# Mutating a minibinder against a Bosea pyrophosphohydrolase

The target was guanosine-3',5'-bis(diphosphate) 3'-pyrophosphohydrolase from an unclassified Bosea.

Target sequence: MSTLVRAIEIAAKAHEGQKDKAGEPYIAHPMRIMARFLAAGQEQYAIIAALHDVVEDSDWTLDDLRREGFSDAVVSAVDALTRRDGEEYLPFVRRAASHPQARFVKQADLLDNLAAARLANVGDRDRLSRKYAAGLRALHETPLPL

Starting binder: MTKREVFEKIADLMDEVGSENLEIFKLLLPLIVIVYKFVKGNNKKILKELKELKKKVKKIKKKNDDKKVEKFIELLEEAIDFVEKNS

Predicted structure:
Amino acid sequence: MSTLVRAIEIAAKAHEGQKDKAGEPYIAHPMRIMARFLAAGQEQYAIIAALHDVVEDSDWTLDDLRREGFSDAVVSAVDALTRRDGEEYLPFVRRAASHPQARFVKQADLLDNLAAARLANVGDRDRLSRKYAAGLRALHETPLPL
Amino acid sequence: MTKREVFEKIADLMDEVGSENLEIFKLLLPLIVIVYKFVKGNNKKILKELKELKKKVKKIKKKNDDKKVEKFIELLEEAIDFVEKNS
């Protein structure tokens, strides 16, 4: 029950001072995705969304998340959403899409990145739009996990 | 107003907040937590917490008369009504 509140606390600390490509506070991105999953009644996806960049963008580790009491399903999904050293973008998206929970969070992540309002002030708008559109295609082409 | 609509409006406001409104954005996190606690059945002091948060946002409006601050106050009023209706 309290693991959502803890996920918010961790994400807020982990992303402190970070900015997205439009200059907005980076924490806004995972919190928007989390809020939309909460609106859909999907608390586990909301927790995963809040944490999905924590390992990639901070000193937090998967083991740290386990010690905080997050379930194996949550930690496994965050692992699938963490890009590995040397991993190319589309293979990463396909790997995330192969995970039964991470897939849906990755889709929401890509949709958040593509939103016209967030891209309106980004200097690389065309390049980023093509990148995220290609990511969505790769995700949708990946067979649904069993 | 439903719980879905409250969370969707919070997400929409977060989308509208720019980097120059970090003070406003940070106050949306307590709002999420308060509404989440209420939805999960913890009704103790929820109205008090919402009213205290509204006071903080009104102080910001006094310093910075931004339409996003007004939208936040409207959202807080809607959240208070939601809690009162469902208490």
């Amino acid at each position: 029950m309290s693991t959502l509140v803890r996920a918010i606390e961790i994400a807020a600390k982990a992303h402190e001072g970070q900015k997205d490509k439009a200059g907005e506070p980076y924490i806004a991105h995972p919190m928007r995705i989390m809020a939309r999953f909460l609106a859909a009644g999907q608390e586990q996806y909301a927790i995963i969304a809040a944490l999905h960049d924590v390992v990639e963008d901070s000193d937090w580790t998967l083991d740290d998340l386990r010690r905080e009491g997050f379930s194996d399903a949550v930690v496994s999904a965050v692992d699938a959403l963490t890009r590995r050293d040397g991993e190319e973008y589309l293979p990463f998206v396909r790997r995330a899409a192969s995970h039964p929970q991470a897939r849906f969070v990755k889709q929401a992540d890509l949709l958040d990145n593509l939103a016209a309002a967030r891209l309106a002030n980004v200097g690389d708008r065309d390049r980023l739009s093509r990148k995220y559109a290609a990511g969505l295609r790769a995700l949708h082409e990946t067979p649904l996990p069993l | 107003m439903t719980k879905r609509e409250v969370f969707e409006k919070i997400a929409d406001l977060m989308d509208e907040v720019g980097s120059e409104n970090l003070e406003i954005f940070k106050l949306l996190l307590p709002l999420i937590v308060i509404v989440y606690k209420f939805v999960k059945g913890n009704n103790k002091k929820i109205l008090k917490e919402l009213k205290e948060l509204k006071k903080k946002v009104k102080k910001i409006k006094k310093k910075n008369d931004d339409k996003k601050v007004e939208k936040f106050i409207e959202l807080l009023e809607e959240a208070i009504d939601f809690v009162e209706k469902n208490s």

Every structure and binding outcome here was computed, and none was measured.

## Design 1: p.Met14Gln and p.Leu29Val

In the starting binder, the first reference, Met14 in helix 1 lay against target Met31 and Arg32, and Leu29 in helix 2 also touched Met31. Mutating both left the predicted hold on the target far looser.

The binder could no longer be placed with confidence. A polar glutamine and a shorter valine plausibly gave Met31 less hydrophobic cover, though their effects could not be separated.

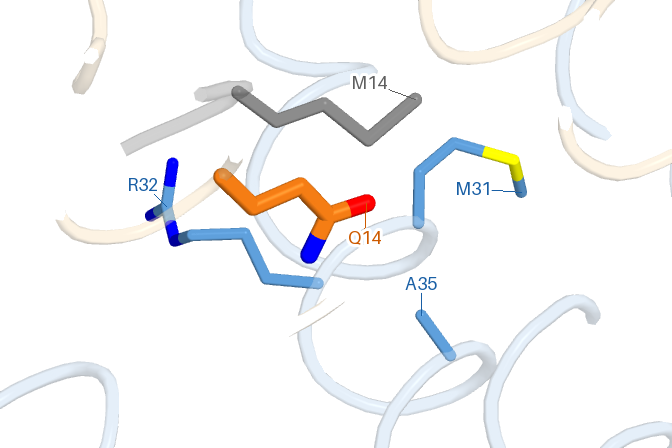
Close-up of p.Met14Gln with target Met31, Arg32 and Ala35, showing the old side chain in gray, the new one in orange and the target's residues in blue. Only one of the repeated predictions is pictured each time, with dashes for its possible hydrogen bonds; the text counts only contacts that most of the models share.

## Design 2: p.Lys40Glu

Binder Lys40, in helix 2, formed a salt bridge with target Glu43. With glutamate there, the binder was predicted to bind more loosely than the reference.

No reliable arrangement emerged. The charge reversal probably turned attraction to Glu43 into repulsion.

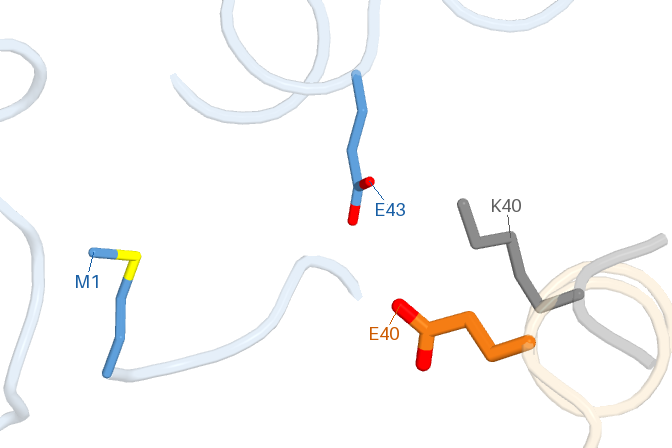
The p.Lys40Glu site with target Met1 and Glu43.

## Design 3: p.Phe7Gln and p.Lys40Arg

Binder Phe7, in helix 1, rested on target Leu38 and Ala39, while Lys40 paired with target Glu43. The computed outcome for these mutations, against the reference, was a large loss.

The binder's placement was again uncertain. Arginine preserved the positive charge, so a polar glutamine on a hydrophobic patch was the likelier problem, but neither mutation was tested alone.

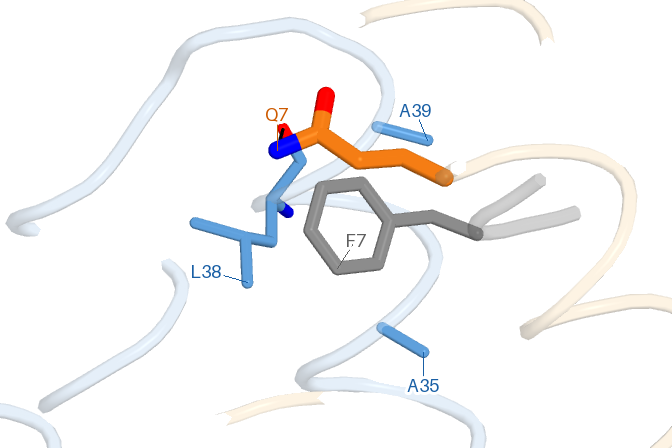
The p.Phe7Gln site with target Ala35, Leu38 and Ala39.

## Design 4: p.Arg4Phe and p.Leu22Ile

Binder Arg4, early in helix 1, touched target Ala39, and Leu22 in helix 2 touched target Pro25. With both mutations made, binding was expected to be better, and this design became the reference.

Phe4 covered Ala39 and reached target Gly41, while Ile22 stayed on Pro25. A flat ring may have suited those small, uncharged residues better than arginine did, although the credit belonged to the pair.

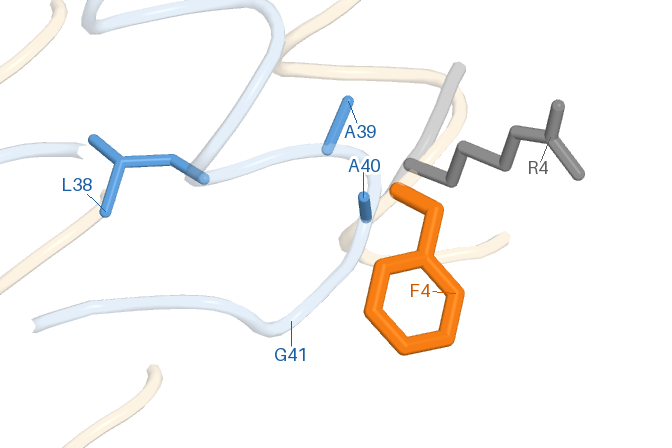
The p.Arg4Phe site with target Leu38, Ala39, Ala40 and Gly41.

## Design 5: p.Glu8Leu

In the new reference, Glu8 in the binder's first helix only grazed target Arg36 and Ala39. The short version for p.Glu8Leu: worse predicted binding.

Leu8 did settle against Ala39, so packing did not explain the loss. Glutamate may have offered a longer-range attraction to Arg36 that leucine could not.

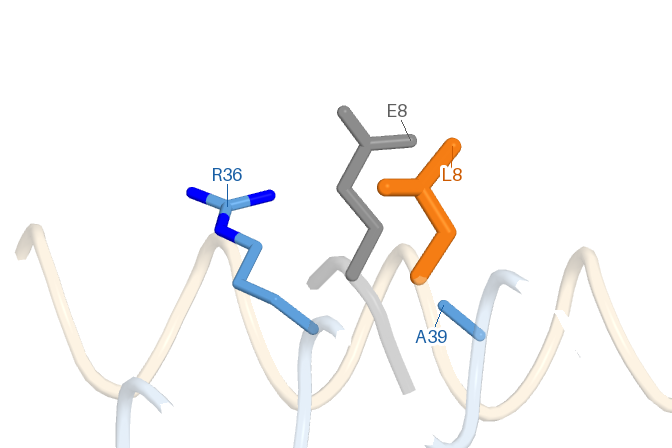
The p.Glu8Leu site with target Arg36 and Ala39.

## Design 6: p.Ile22Val

Binder Ile22 sat against the ring of Pro25, in a target loop. Trimming it to valine loosened the modelled hold relative to the reference.

Val22 still touched Pro25. With one carbon fewer, it presumably covered the ring less fully.

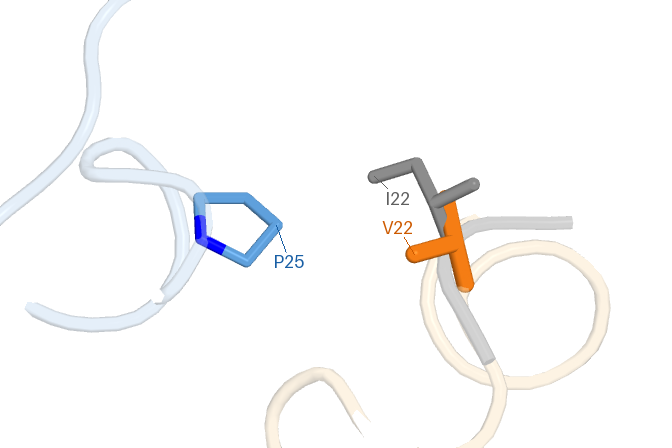
The p.Ile22Val site with target Pro25.

## Design 7: p.Asp12Glu

Binder Asp12, in helix 1, made a salt bridge with target Arg36. The glutamate version was predicted to bind more loosely than the reference.

Glu12 kept the charge but found no lasting contact with the target. Its extra methylene probably put the carboxylate out of position, suggesting that this bridge depended on length as well as charge.

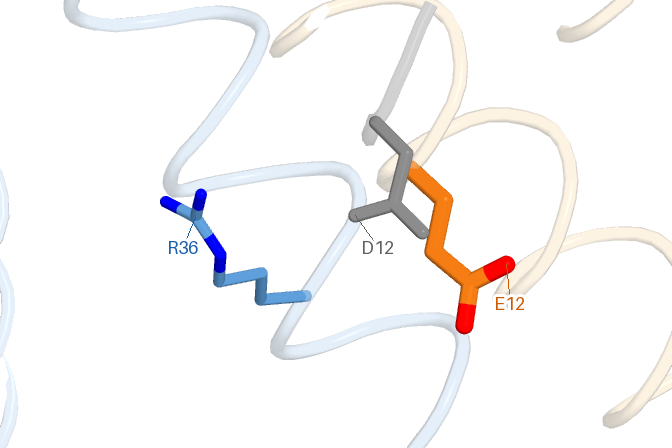
The p.Asp12Glu site with target Arg36.

## Design 8: p.Leu29Phe and p.Lys40Phe

On the binder's second helix, Leu29 touched target Met31 and Lys40 bridged to target Glu43. The predicted outcome for two phenylalanines was a wash, and the reference stayed.

Phe29 reached target Ile27 as well as Met31, and Phe40 lay against target Leu38, Gly41 and Glu43. Binder Phe25 picked up target Pro25, and binder Tyr36 picked up Leu38. However, the salt bridge was gone, binder Ser19 left target Glu24, and binder Ile22 left Pro25. The gains and losses seemed to cancel.

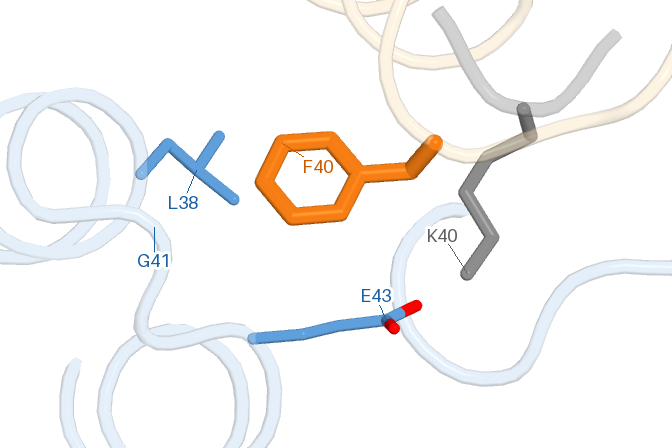
The p.Lys40Phe site with target Leu38, Gly41 and Glu43.

## Design 9: p.Met14Leu

Binder Met14 lay against target Met31 and Arg32. With leucine in its place, binding was expected to be poorer than the reference's.

Leu14 touched the same residues, so the contacts offered no explanation. Methionine's flexible, unbranched chain may simply have fitted better.

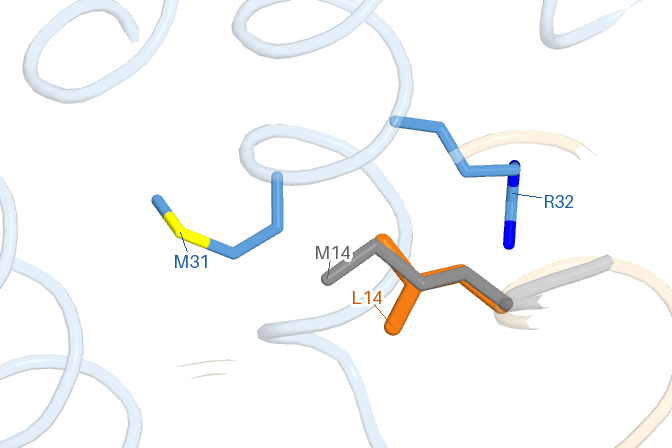
The p.Met14Leu site with target Met31 and Arg32.

## Design 10: p.Phe25Arg and p.Lys40Arg

Binder Phe25, in helix 2, rested on target Ala28, and Lys40 paired with target Glu43. In short, the two arginines gave worse predicted binding than the reference.

Arg40 kept the bridge to Glu43. Arg25 formed a new one with target Glu24 and touched target Pro25, but the Ala28 contact vanished, as did binder Ser19's contact with Glu24. The new charge pair may have been a poor trade for aromatic packing, though Arg40 could also have contributed.

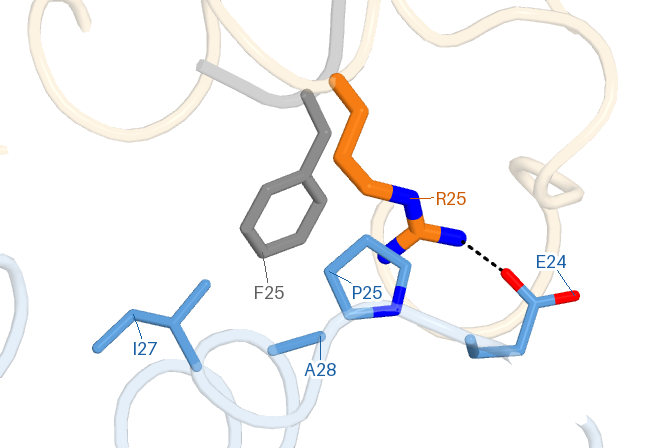
The p.Phe25Arg site with target Glu24, Pro25, Ile27 and Ala28.

## Design 11: p.Asp12Leu and p.Ile22Thr

Binder Asp12 bridged to target Arg36, and Ile22 covered target Pro25. Together, these mutations left the computed hold looser than the reference's.

Neither new residue kept a stable contact, and binder Ser19 lost target Glu24. Leucine had no charge to offer Arg36, and threonine was small and polar for covering a proline, so either could have been responsible.

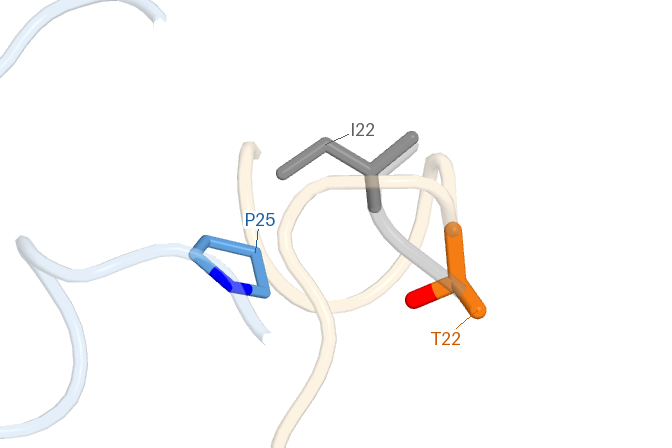
The p.Ile22Thr site with target Pro25.

## Design 12: p.Phe7Leu

Binder Phe7 lay across target Leu38 and Ala39. With leucine there, the binder was predicted to bind more tightly, and this design became the reference.

Leu7 kept only Ala39, and contacts shifted elsewhere. Binder Met14 traded target Arg32 for Ala35, binder Ile32 traded target Met34 for Ala35, and binder Phe25 gained Arg32. Binder Tyr36 lost target Leu4. A smaller side chain that was still hydrophobic may have let both helices settle around Ala35.

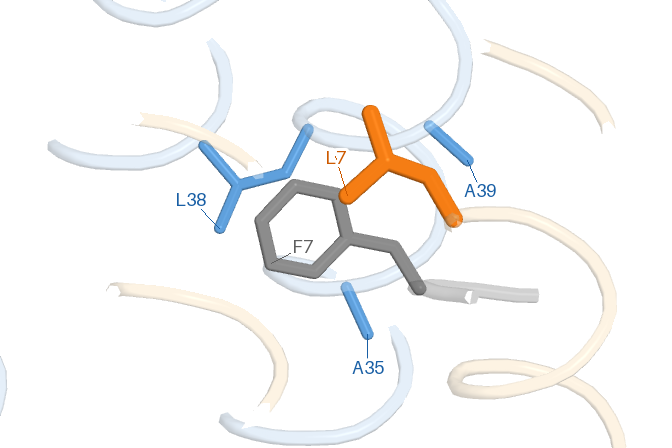
The p.Phe7Leu site with target Ala35, Leu38 and Ala39.

## Design 13: p.Phe4Met and p.Phe25Met

Binder Phe4 now touched target Gly41, while Phe25 spanned target Ala28, Met31 and Arg32. The modelled outcome for two methionines, against the new reference, was a large loss.

The prediction gave no trustworthy placement. Flexible chains perhaps could not replace broad, rigid rings, but which ring mattered more remained unresolved.

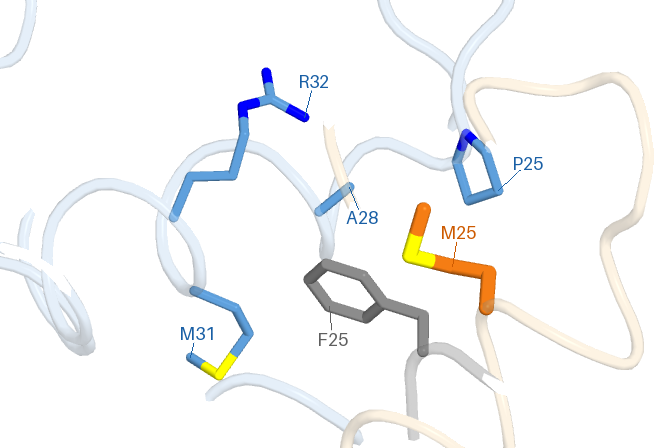
The p.Phe25Met site with target Pro25, Ala28, Met31 and Arg32.

## Design 14: p.Asp12Glu

Binder Asp12 still paired with target Arg36 in the Leu7 reference. With glutamate tried on this background, binding was expected to be far poorer.

This time the whole binding arrangement was in doubt. As in design 7, the longer side chain was probably a poor match for Arg36.

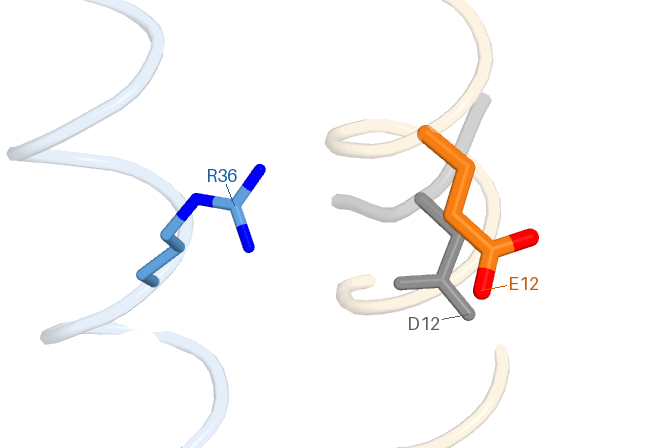
The p.Asp12Glu site with target Arg36.

## Design 15: p.Ser19Gly

Binder Ser19, in the loop after helix 1, touched target Glu24. The short version for p.Ser19Gly: better predicted binding, and a new reference.

Gly19 merely brushed target Glu24, Pro25, Ala28 and Arg32. Next door, binder Glu20 gained a backbone hydrogen bond to Glu24, and farther away binder Tyr36 regained a hydrogen bond to target Glu43. Glycine's backbone freedom may have let the loop adopt a better shape.

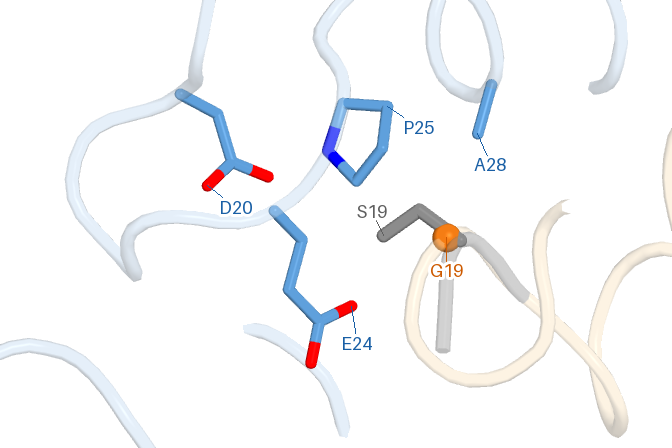
The p.Ser19Gly site with target Asp20, Glu24, Pro25 and Ala28.

## Design 16: p.Ala11Val

Binder Ala11, in helix 1, nestled against target Ala35 and Arg36. Valine left the predicted hold far looser than the reference's.

Val11 touched the same residues, but binder Asp12 lost its bridge to Arg36, and binder Glu20 moved away from the like-charged target Glu24. The branched side chain probably wedged the helices apart where only a methyl group fitted.

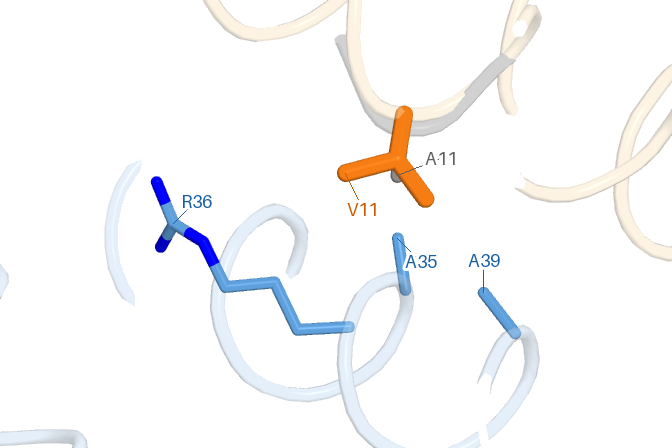
The p.Ala11Val site with target Ala35, Arg36 and Ala39.

## The final design

The best design overall was design 15, carrying p.Arg4Phe, p.Phe7Leu, p.Ser19Gly and p.Leu22Ile. It had a confidently modelled interface and was predicted to bind far better than the starting binder.

Final binder: MTKFEVLEKIADLMDEVGGENIEIFKLLLPLIVIVYKFVKGNNKKILKELKELKKKVKKIKKKNDDKKVEKFIELLEEAIDFVEKNS

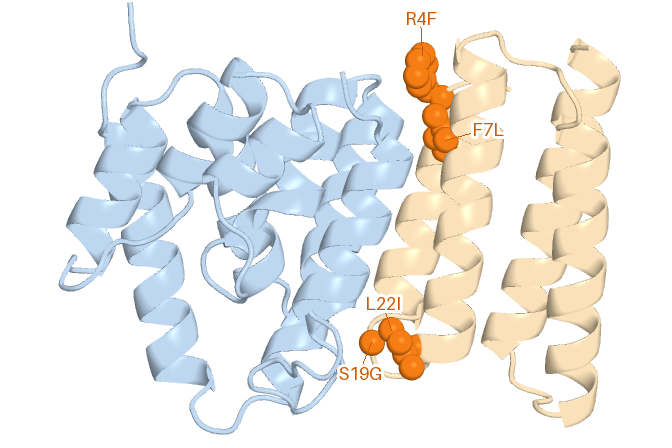
The whole final complex, with the target pale blue, the binder pale orange and the side chains that differ from the start as orange spheres.

## What this target wanted

The predictions favored closely fitted hydrophobic side chains along the target helix from Ala28 to Ala39. Binder Leu7 met Ala39, Ala11 and Ile32 met Ala35, and Met14, Phe25 and Leu29 gathered around Met31. Leucine beat phenylalanine at binder position 7, alanine beat valine at 11, and methionine beat leucine at 14. Both designs that replaced Phe25 fared worse, though each carried a second mutation. Phe4 arrived in a favorable pair but had no clear contact in the final model.

At the target's Glu24–Pro25 loop, the predictions favored isoleucine over valine at binder position 22 and a flexible glycine at 19. Elsewhere they favored a short acid at binder position 12 for target Arg36, and glutamate over leucine at 8. Binder Asp15 also bridged to Arg36, and binder Tyr36 touched target Leu38 and hydrogen-bonded to Glu43, but neither was varied.

The changes to avoid, by these predictions, were extra bulk at binder position 11, a longer acid at 12, a negative charge at 40 and, less certainly, polar residues at 7, 14, 22 or 25.